Biochemist: The target is a DNA-entry nuclease from Bacillales, with this sequence: MVLLGCAVVMWLRGDLPVYREADAAVTLVFPKERYPQTAAHIADAIAHGESPICTLDRDRAEEHRKASLKGVPVKSGYDRDEWPMAMCAEGGAGADIAYIKPADNRGAGSWIANQLENYPDGTRVRIVVK

The starting minibinder is: MYYFKKLKYNINGKEFYVFVFYDEETGDKDIIVFPNKDDDKSPFFIKADSDDELFKKVFKEVKEKYLNL

Predicted structure:
């Protein structure tokens, strides 16, 4: 009786799924000074409960992007940035969306992809904004 | 943040990484080039409609900015 109640309370209080634990194989330090708008989006999304862990899943990136952006209009002069990222298994429907200037967003996305180039899909990456 | 294609060019012994985005408002390709995957320098942007045009523009930009040729 008490054990069932404790487990439910722990789960309901947002004791996070595997994504909050430090079980990532790689830590990527995202350069706040270089891409400040994307950095702010990442930090805000994580602060509001989105995963700081990206399990690489590049083959499904297009699927995730279509799901995450469904119903989110294009805004003139901006990119729709997703967190968690479309390249992550954690991405897709329910991702946090922010409008970011294209140079910042595309630079940030290219930088992240370049840093992670040599890691195979399935690699668990923790993103830290500094 | 999402790219459609990633390419790697080797120019004068240096690797350059090319990422292709589509501008969702205009449909135009927006292409970002890093001179090295570990380089902190700002990328540069190129417009190209074909693979041949893309390579020529990347080579021209790289030659002028990074190779001093």
């Amino acid at each position: 009786m008490v054990l069932l109640g404790c487990a439910v309370v722990m789960w309901l209080r947002g004791d996070l799924p595997v994504y909050r634990e430090a079980d990532a194989a790689v830590t990527l330090v995202f350069p706040k000074e270089r891409y400040p708008q994307t950095a702010a989006h990442i930090a805000d999304a994580i602060a509001h409960g989105e995963s700081p862990i990206c399990t690489l899943d590049r083959d499904r990136a297009e699927e995730h992007r279509k799901a995450s952006l469904k119903g989110v209009p294009v805004k003139s002069g901006y990119d729709r940035d997703e967190w968690p990222m479309a390249m992550c298994a954690e991405g897709g429907a329910g991702a946090d969306i922010a409008y970011i200037k294209p140079a910042d967003n595309r630079g940030a996305g290219s930088w992240i992809a370049n840093q992670l180039e040599n890691y195979p899909d399935g690699t668990r990456v923790r993103i830290v904004v500094k | 943040m999402y790219y459609f294609k990633k390419l790697k060019y080797n120019i004068n012994g240096k690797e350059f990484y090319v990422f292709v985005f589509y501008d969702e408002e205009t449909g135009d390709k927006d292409i970002i080039v890093f001179p090295n995957k570990d380089d902190d320098k700002s990328p540069f942007f190129i417009k190209a409609d074909s693979d041949d045009e893309l390579f020529k523009k990347v080579f021209k930009e790289v030659k002028e900015k990074y190779l001093n040729l």

Structural biologist: All the structures and binding effects we discuss are computed predictions, not laboratory measurements.

Biochemist: What does the replacement D39->L do in the binder?

Structural biologist: It ranks worse than the starting design. D39 sits in a loop and only grazes the target's R34. The leucine variant cannot be placed reliably on the target, so contacts offer no explanation. The starting design remains the current lead.

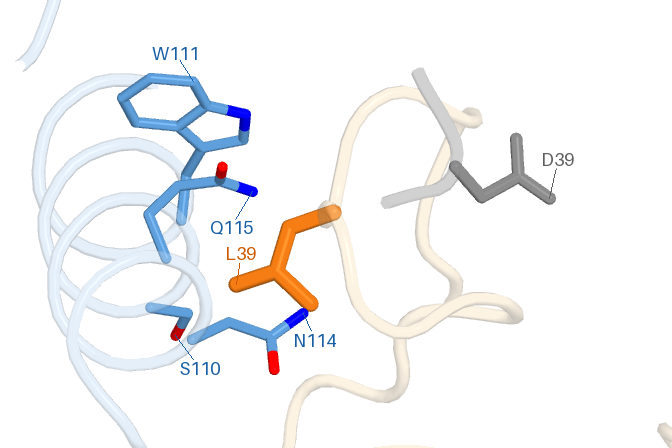
D39->L laid onto the earlier pose, with the old side chain gray, the new one orange, and target residues S110, W111, N114 and Q115 blue. The close-ups each come from a single predicted structure, whose polar contacts are dashed; the description keeps to bonds found in a majority of the models.

Biochemist: And S42->A, in the same loop?

Structural biologist: That is predicted to be harmless but no help, and it is not kept. Serine and alanine both just brush the target's R34. Nearby, the salt bridge to R34 passes from the binder's D40 to its D39, which may be a roughly even exchange.

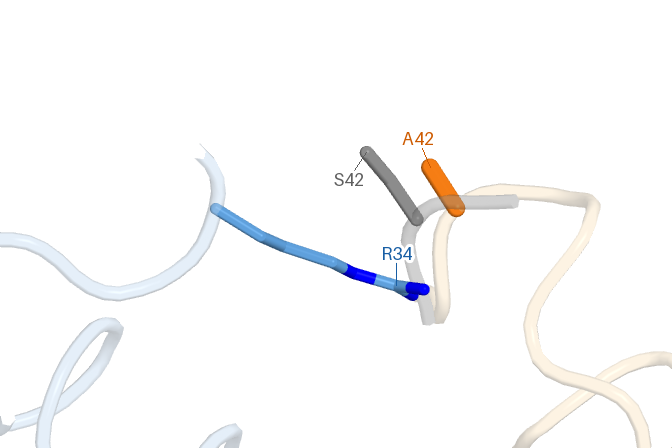
S42->A beside the target's R34.

Biochemist: How does Y2->G fare?

Structural biologist: It ranks higher and becomes the current lead. The tyrosine, in the binder's N-terminal loop, rests against the target's A61, E62 and R65, whereas glycine scarcely reaches R65. Contacts are lost elsewhere too, so they do not explain the gain. Perhaps this spot favors a small residue or a more flexible backbone.

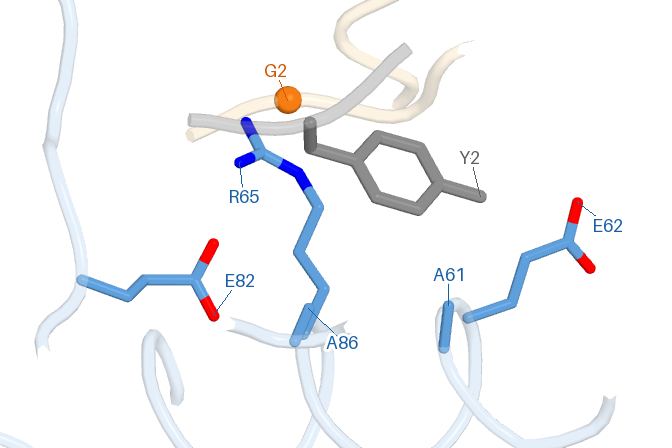
Y2->G with target residues A61, E62, R65, E82 and A86.

Biochemist: What about D28->E, on the third strand?

Structural biologist: It is expected to hurt, and is dropped. Either acid forms a salt bridge with the target's R106, though the binder's K41 loses a backbone hydrogen bond to the target's R34. The extra methylene may make the bridge fit less comfortably, even with the charge conserved.

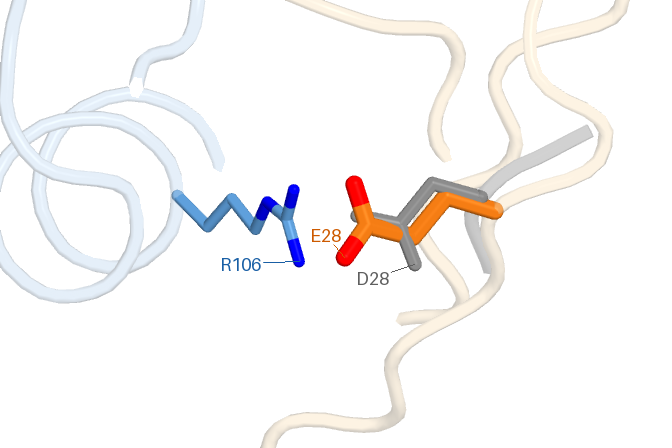
D28->E next to the target's R106.

Biochemist: Suppose F4->R and P43->Q come together.

Structural biologist: The pair is predicted to strengthen binding, and both enter the current lead. On the first strand, F4 lies against the target's G109 and S110. Arginine instead reaches the target's E62 and R65, forming a salt bridge with the glutamate while sitting near the like charge of R65.

In the binder's loop, P43 only skims the target's R34 and Y35. Glutamine, whose amide can donate and accept hydrogen bonds, bonds to both, as well as to the target's S110 and the backbone of its G107. Either replacement could account for the gain.

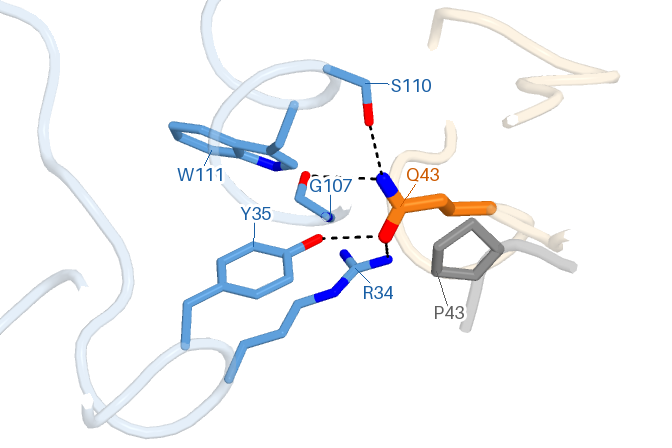
P43->Q among target residues R34, Y35, G107, S110 and W111.

Biochemist: What happens with R4->A?

Structural biologist: The variant ranks far lower, so arginine stays. Alanine makes no lasting contact, giving up the salt bridge to the target's E62 and the packing against E62 and R65. The binder's D23 and E25 also lose their bridges to the target's R80. I infer that a long, positive side chain here helps position the binder.

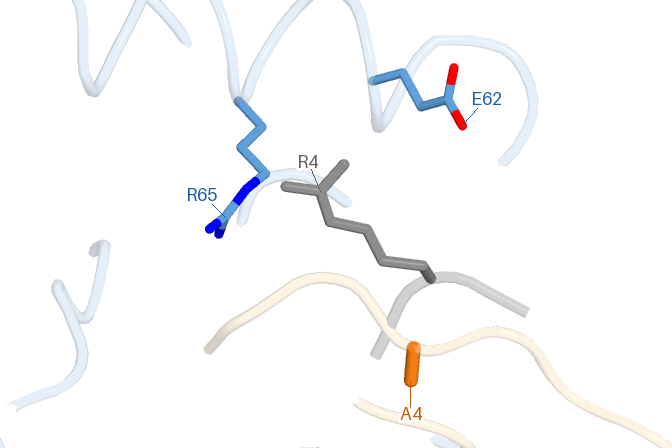
R4->A with the target's E62 and R65.

Biochemist: And K6->V combined with D40->T?

Structural biologist: Together they are predicted to be very harmful, and neither is kept. On the first strand, valine still touches the target's E117 but lacks lysine's salt bridge to it. In the loop, threonine retains the contacts with the target's W111 and the backbone hydrogen bond to its R34, but loses aspartate's salt bridge to R34. The whole pose shifts as well. Removing the charges is a plausible cause, though the blame cannot be divided.

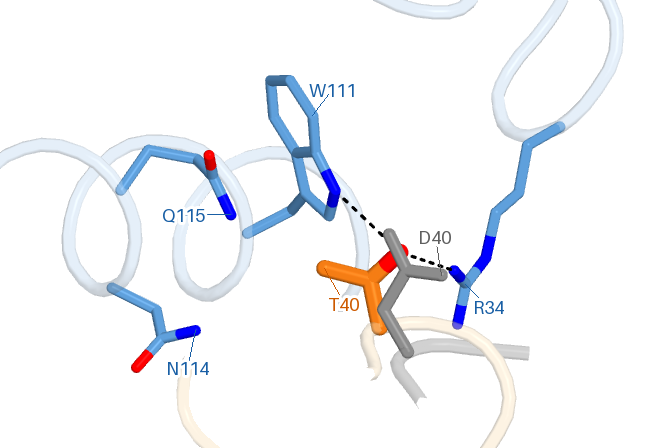
D40->T with target residues R34, W111, N114 and Q115.

Biochemist: Where does E25->I with F45->Y land?

Structural biologist: It ranks below the current lead, which stands. Isoleucine in the loop lies against the target's V74 and S76 but cannot replace glutamate's salt bridge to its R80. On the fourth strand, tyrosine trades phenylalanine's packing against the target's A103 and R106 for a hydrogen bond to the A103 backbone. The binder's D28 also lets go of R106. Either exchange might be the costly one.

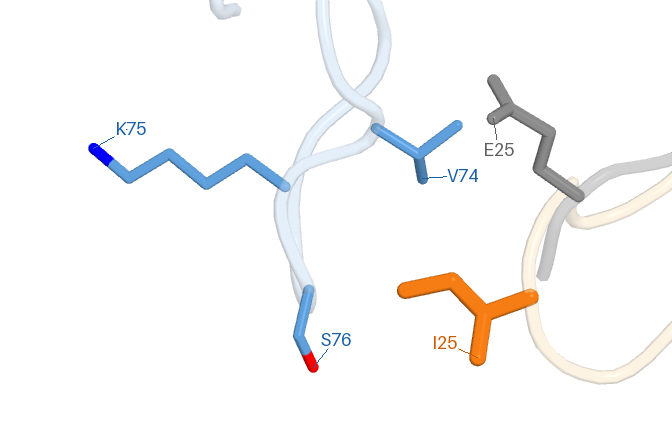
E25->I near the target's V74, K75 and S76, with the old binder laid onto the new pose.

Biochemist: Back near the N-terminus, what does G2->Q do?

Structural biologist: It is predicted to weaken binding, so glycine remains. Glutamine leans on the target's R65, whereas glycine in the current lead only brushes its N105 and G109. Elsewhere, the binder's K6 loses its salt bridge to the target's E117. Tyrosine and glutamine both reach R65 and both rank below glycine, suggesting that a bulky side chain here costs more than its contacts return.

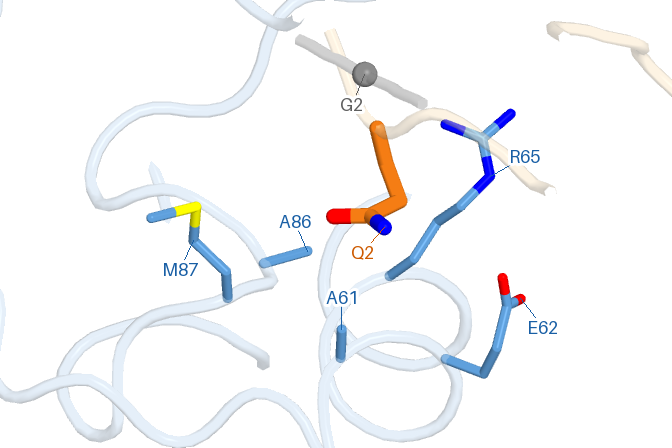
G2->Q with target residues A61, E62, R65, A86 and M87.

Biochemist: How about F21->R, on the second strand?

Structural biologist: That ranks far worse and is set aside. The phenylalanine lies against the target's R106, and the variant has no dependable pose from which to read new contacts. An aromatic ring is a good neighbor for arginine, while a second positive charge would probably repel it.

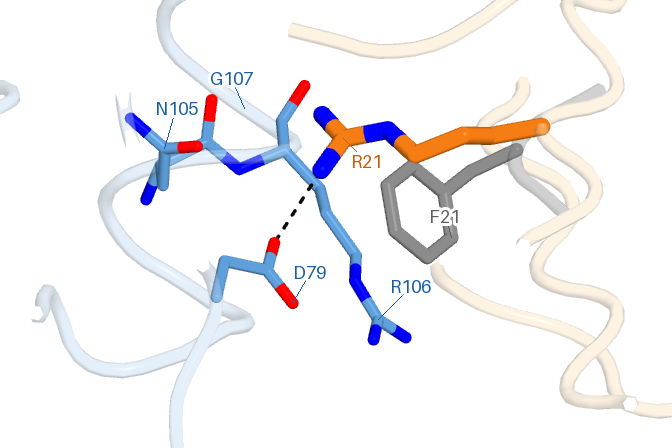
F21->R with the target's D79, N105, R106 and G107.

Biochemist: What is the prediction for R4->H?

Structural biologist: It is expected to hurt badly, and arginine again stays. Like alanine, histidine holds no stable contact, so the interactions with the target's E62 and R65 disappear. Histidine is shorter than arginine and mostly uncharged at neutral pH, which fits the idea that this position needs reach and positive charge.

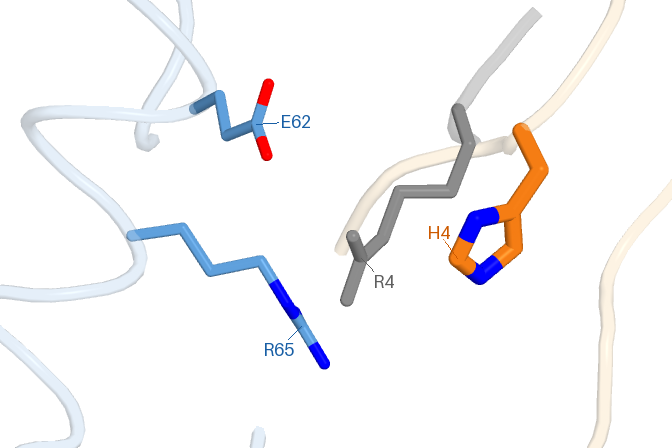
R4->H shown with target residues E62 and R65.

Biochemist: And D23->E, on the second strand?

Structural biologist: This one ranks better and joins the current lead. Both acids form a salt bridge with the target's R80. Elsewhere, the binder's K37 gains a backbone hydrogen bond to the target's N114, and the binder's T26 eases away from the target's V74. The longer acid may meet R80 at a better angle, but the contacts alone do not settle it.

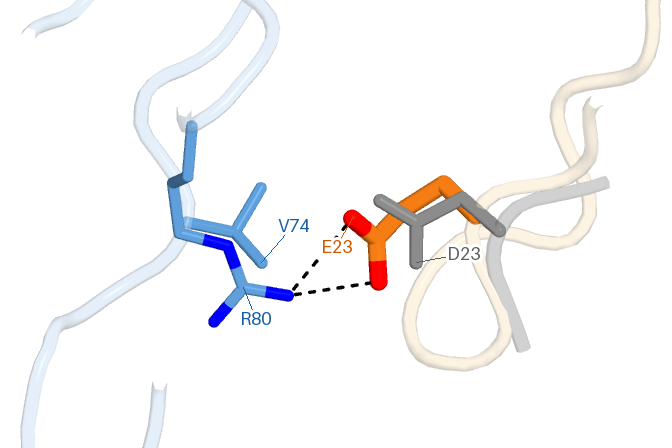
D23->E with the target's V74 and R80.

Biochemist: What about two loop replacements, K37->Y and K41->A?

Structural biologist: They are predicted to weaken binding greatly, so both lysines stay. K37's backbone hydrogen bond to the target's N114 goes, as does K41's faint touch on the target's R34, and neither new residue settles against the target. The binder's D40 also loses its salt bridge and backbone hydrogen bond to R34. The loop as a whole seems to loosen, though I cannot assign that to one replacement.

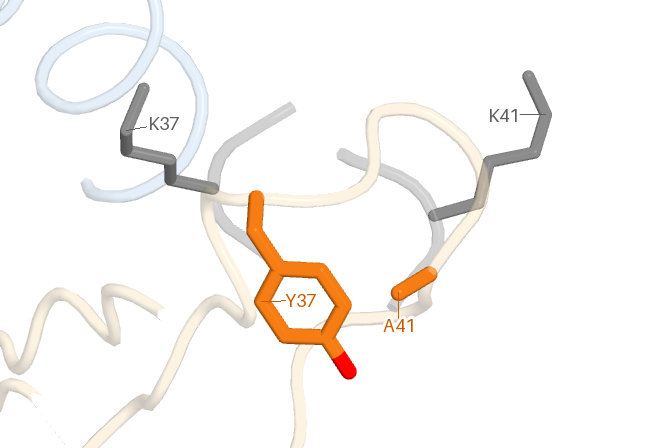
K37->Y and K41->A, with the old binder laid onto the new pose.

Biochemist: How does D30->E compare?

Structural biologist: It ranks about level with the current lead and is not carried forward. On the third strand, either acid lies against the target's R106 and forms a salt bridge with it. So the same lengthening is predicted to be helpful at binder position 23, harmful at 28 and harmless at 30, presumably because of local geometry.

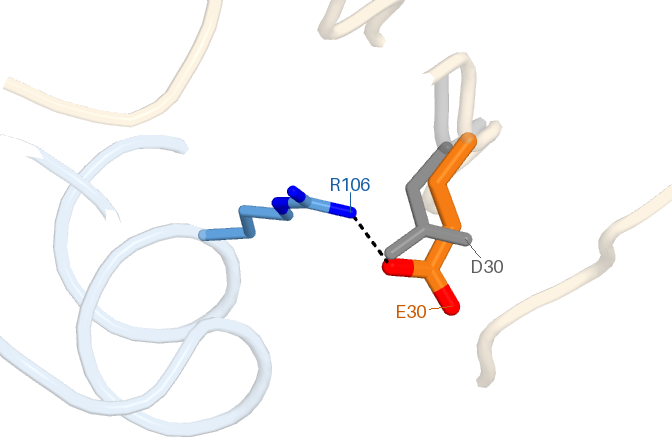
D30->E alongside the target's R106.

Biochemist: What does D28->Y give?

Structural biologist: A variant that ranks much lower, leaving the current lead unchanged. Aspartate's salt bridge to the target's R106 is gone, and tyrosine finds no stable partner. Taken with the glutamate variant, this suggests that position 28 needs both the negative charge and the short side chain.

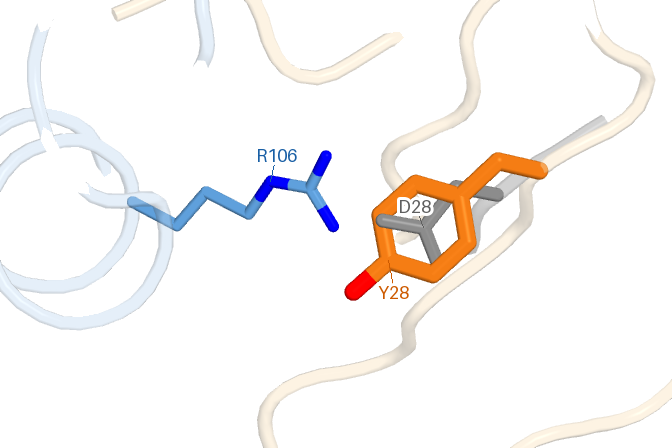
D28->Y shown with target residue R106.

Biochemist: And T26->R, in the loop just before it?

Structural biologist: That is predicted to be very harmful, and threonine stays. T26 only grazes the target's V74, and arginine makes no persistent contact. Meanwhile the binder's D28 loses its bridge to the target's R106, and the binder's Q43 its hydrogen bond to the target's R34. A positive charge may disturb this acidic stretch, which faces target arginines.

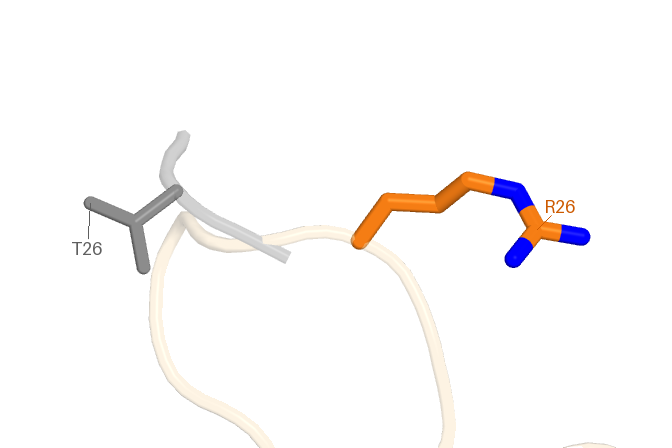
T26->R, with the old binder laid onto the new pose.

Biochemist: How does F19->N turn out?

Structural biologist: It is expected to help, and the variant becomes the current lead. On the second strand, phenylalanine covers the target's S110, A113 and N114. Asparagine still touches S110 and now hydrogen bonds to N114. The binder's K6 also gains a hydrogen bond to N114, and its K8 a salt bridge to the target's E117, although the binder's Y17, F34 and K37 give up contacts in that area. This fairly polar helix face may suit a small amide that leaves room for the lysines.

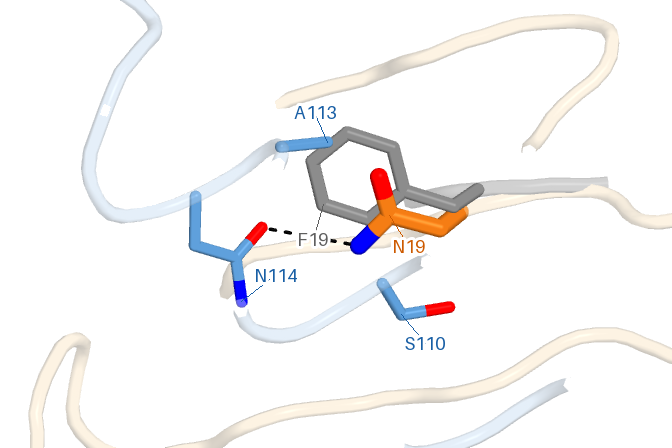
F19->N with the target's S110, A113 and N114.

Biochemist: Which design is best overall?

Structural biologist: That variant, carrying Y2->G, F4->R, F19->N, D23->E and P43->Q. It ranks far better than the start, and its interface is predicted with confidence. Its sequence is: MGYRKKLKYNINGKEFYVNVFYEEETGDKDIIVFPNKDDDKSQFFIKADSDDELFKKVFKEVKEKYLNL

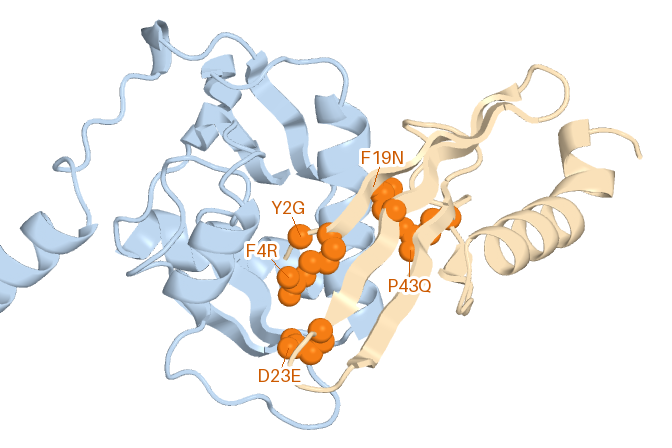
The whole final complex, with the target pale blue, the binder pale orange, and side chains that differ from the start as orange spheres.

Biochemist: So what does this target want from a binder?

Structural biologist: The predictions favor matched charges with the right reach. The binder's R4 pairs with the target's E62, and its K6 and K8 with the target's E117. Binder acids face the target's arginines: E23 and E25 at R80, and D28 and D30 at R106. Glutamate is favored at 23, aspartate at 28, and either at 30.

They also favor glycine at binder position 2 and asparagine at 19, beside the target's N114. The binder's polar loop, with K37, D40 and Q43, meets the target around N114, R34 and Y35, although those positions change only in pairs.

Nonpolar packing completes the modelled interface, with the binder's F21 against the target's R106 and its F45 against the target's A103. The binder's M1 nestles among the target's W83, M85 and I112, and its I32 and F34 flank the target's S110, but no variant tests these three.

The predictions argue against bulk at binder position 2, a shorter uncharged residue at 4, arginine at 21 or 26, and giving up salt bridges for nonpolar side chains.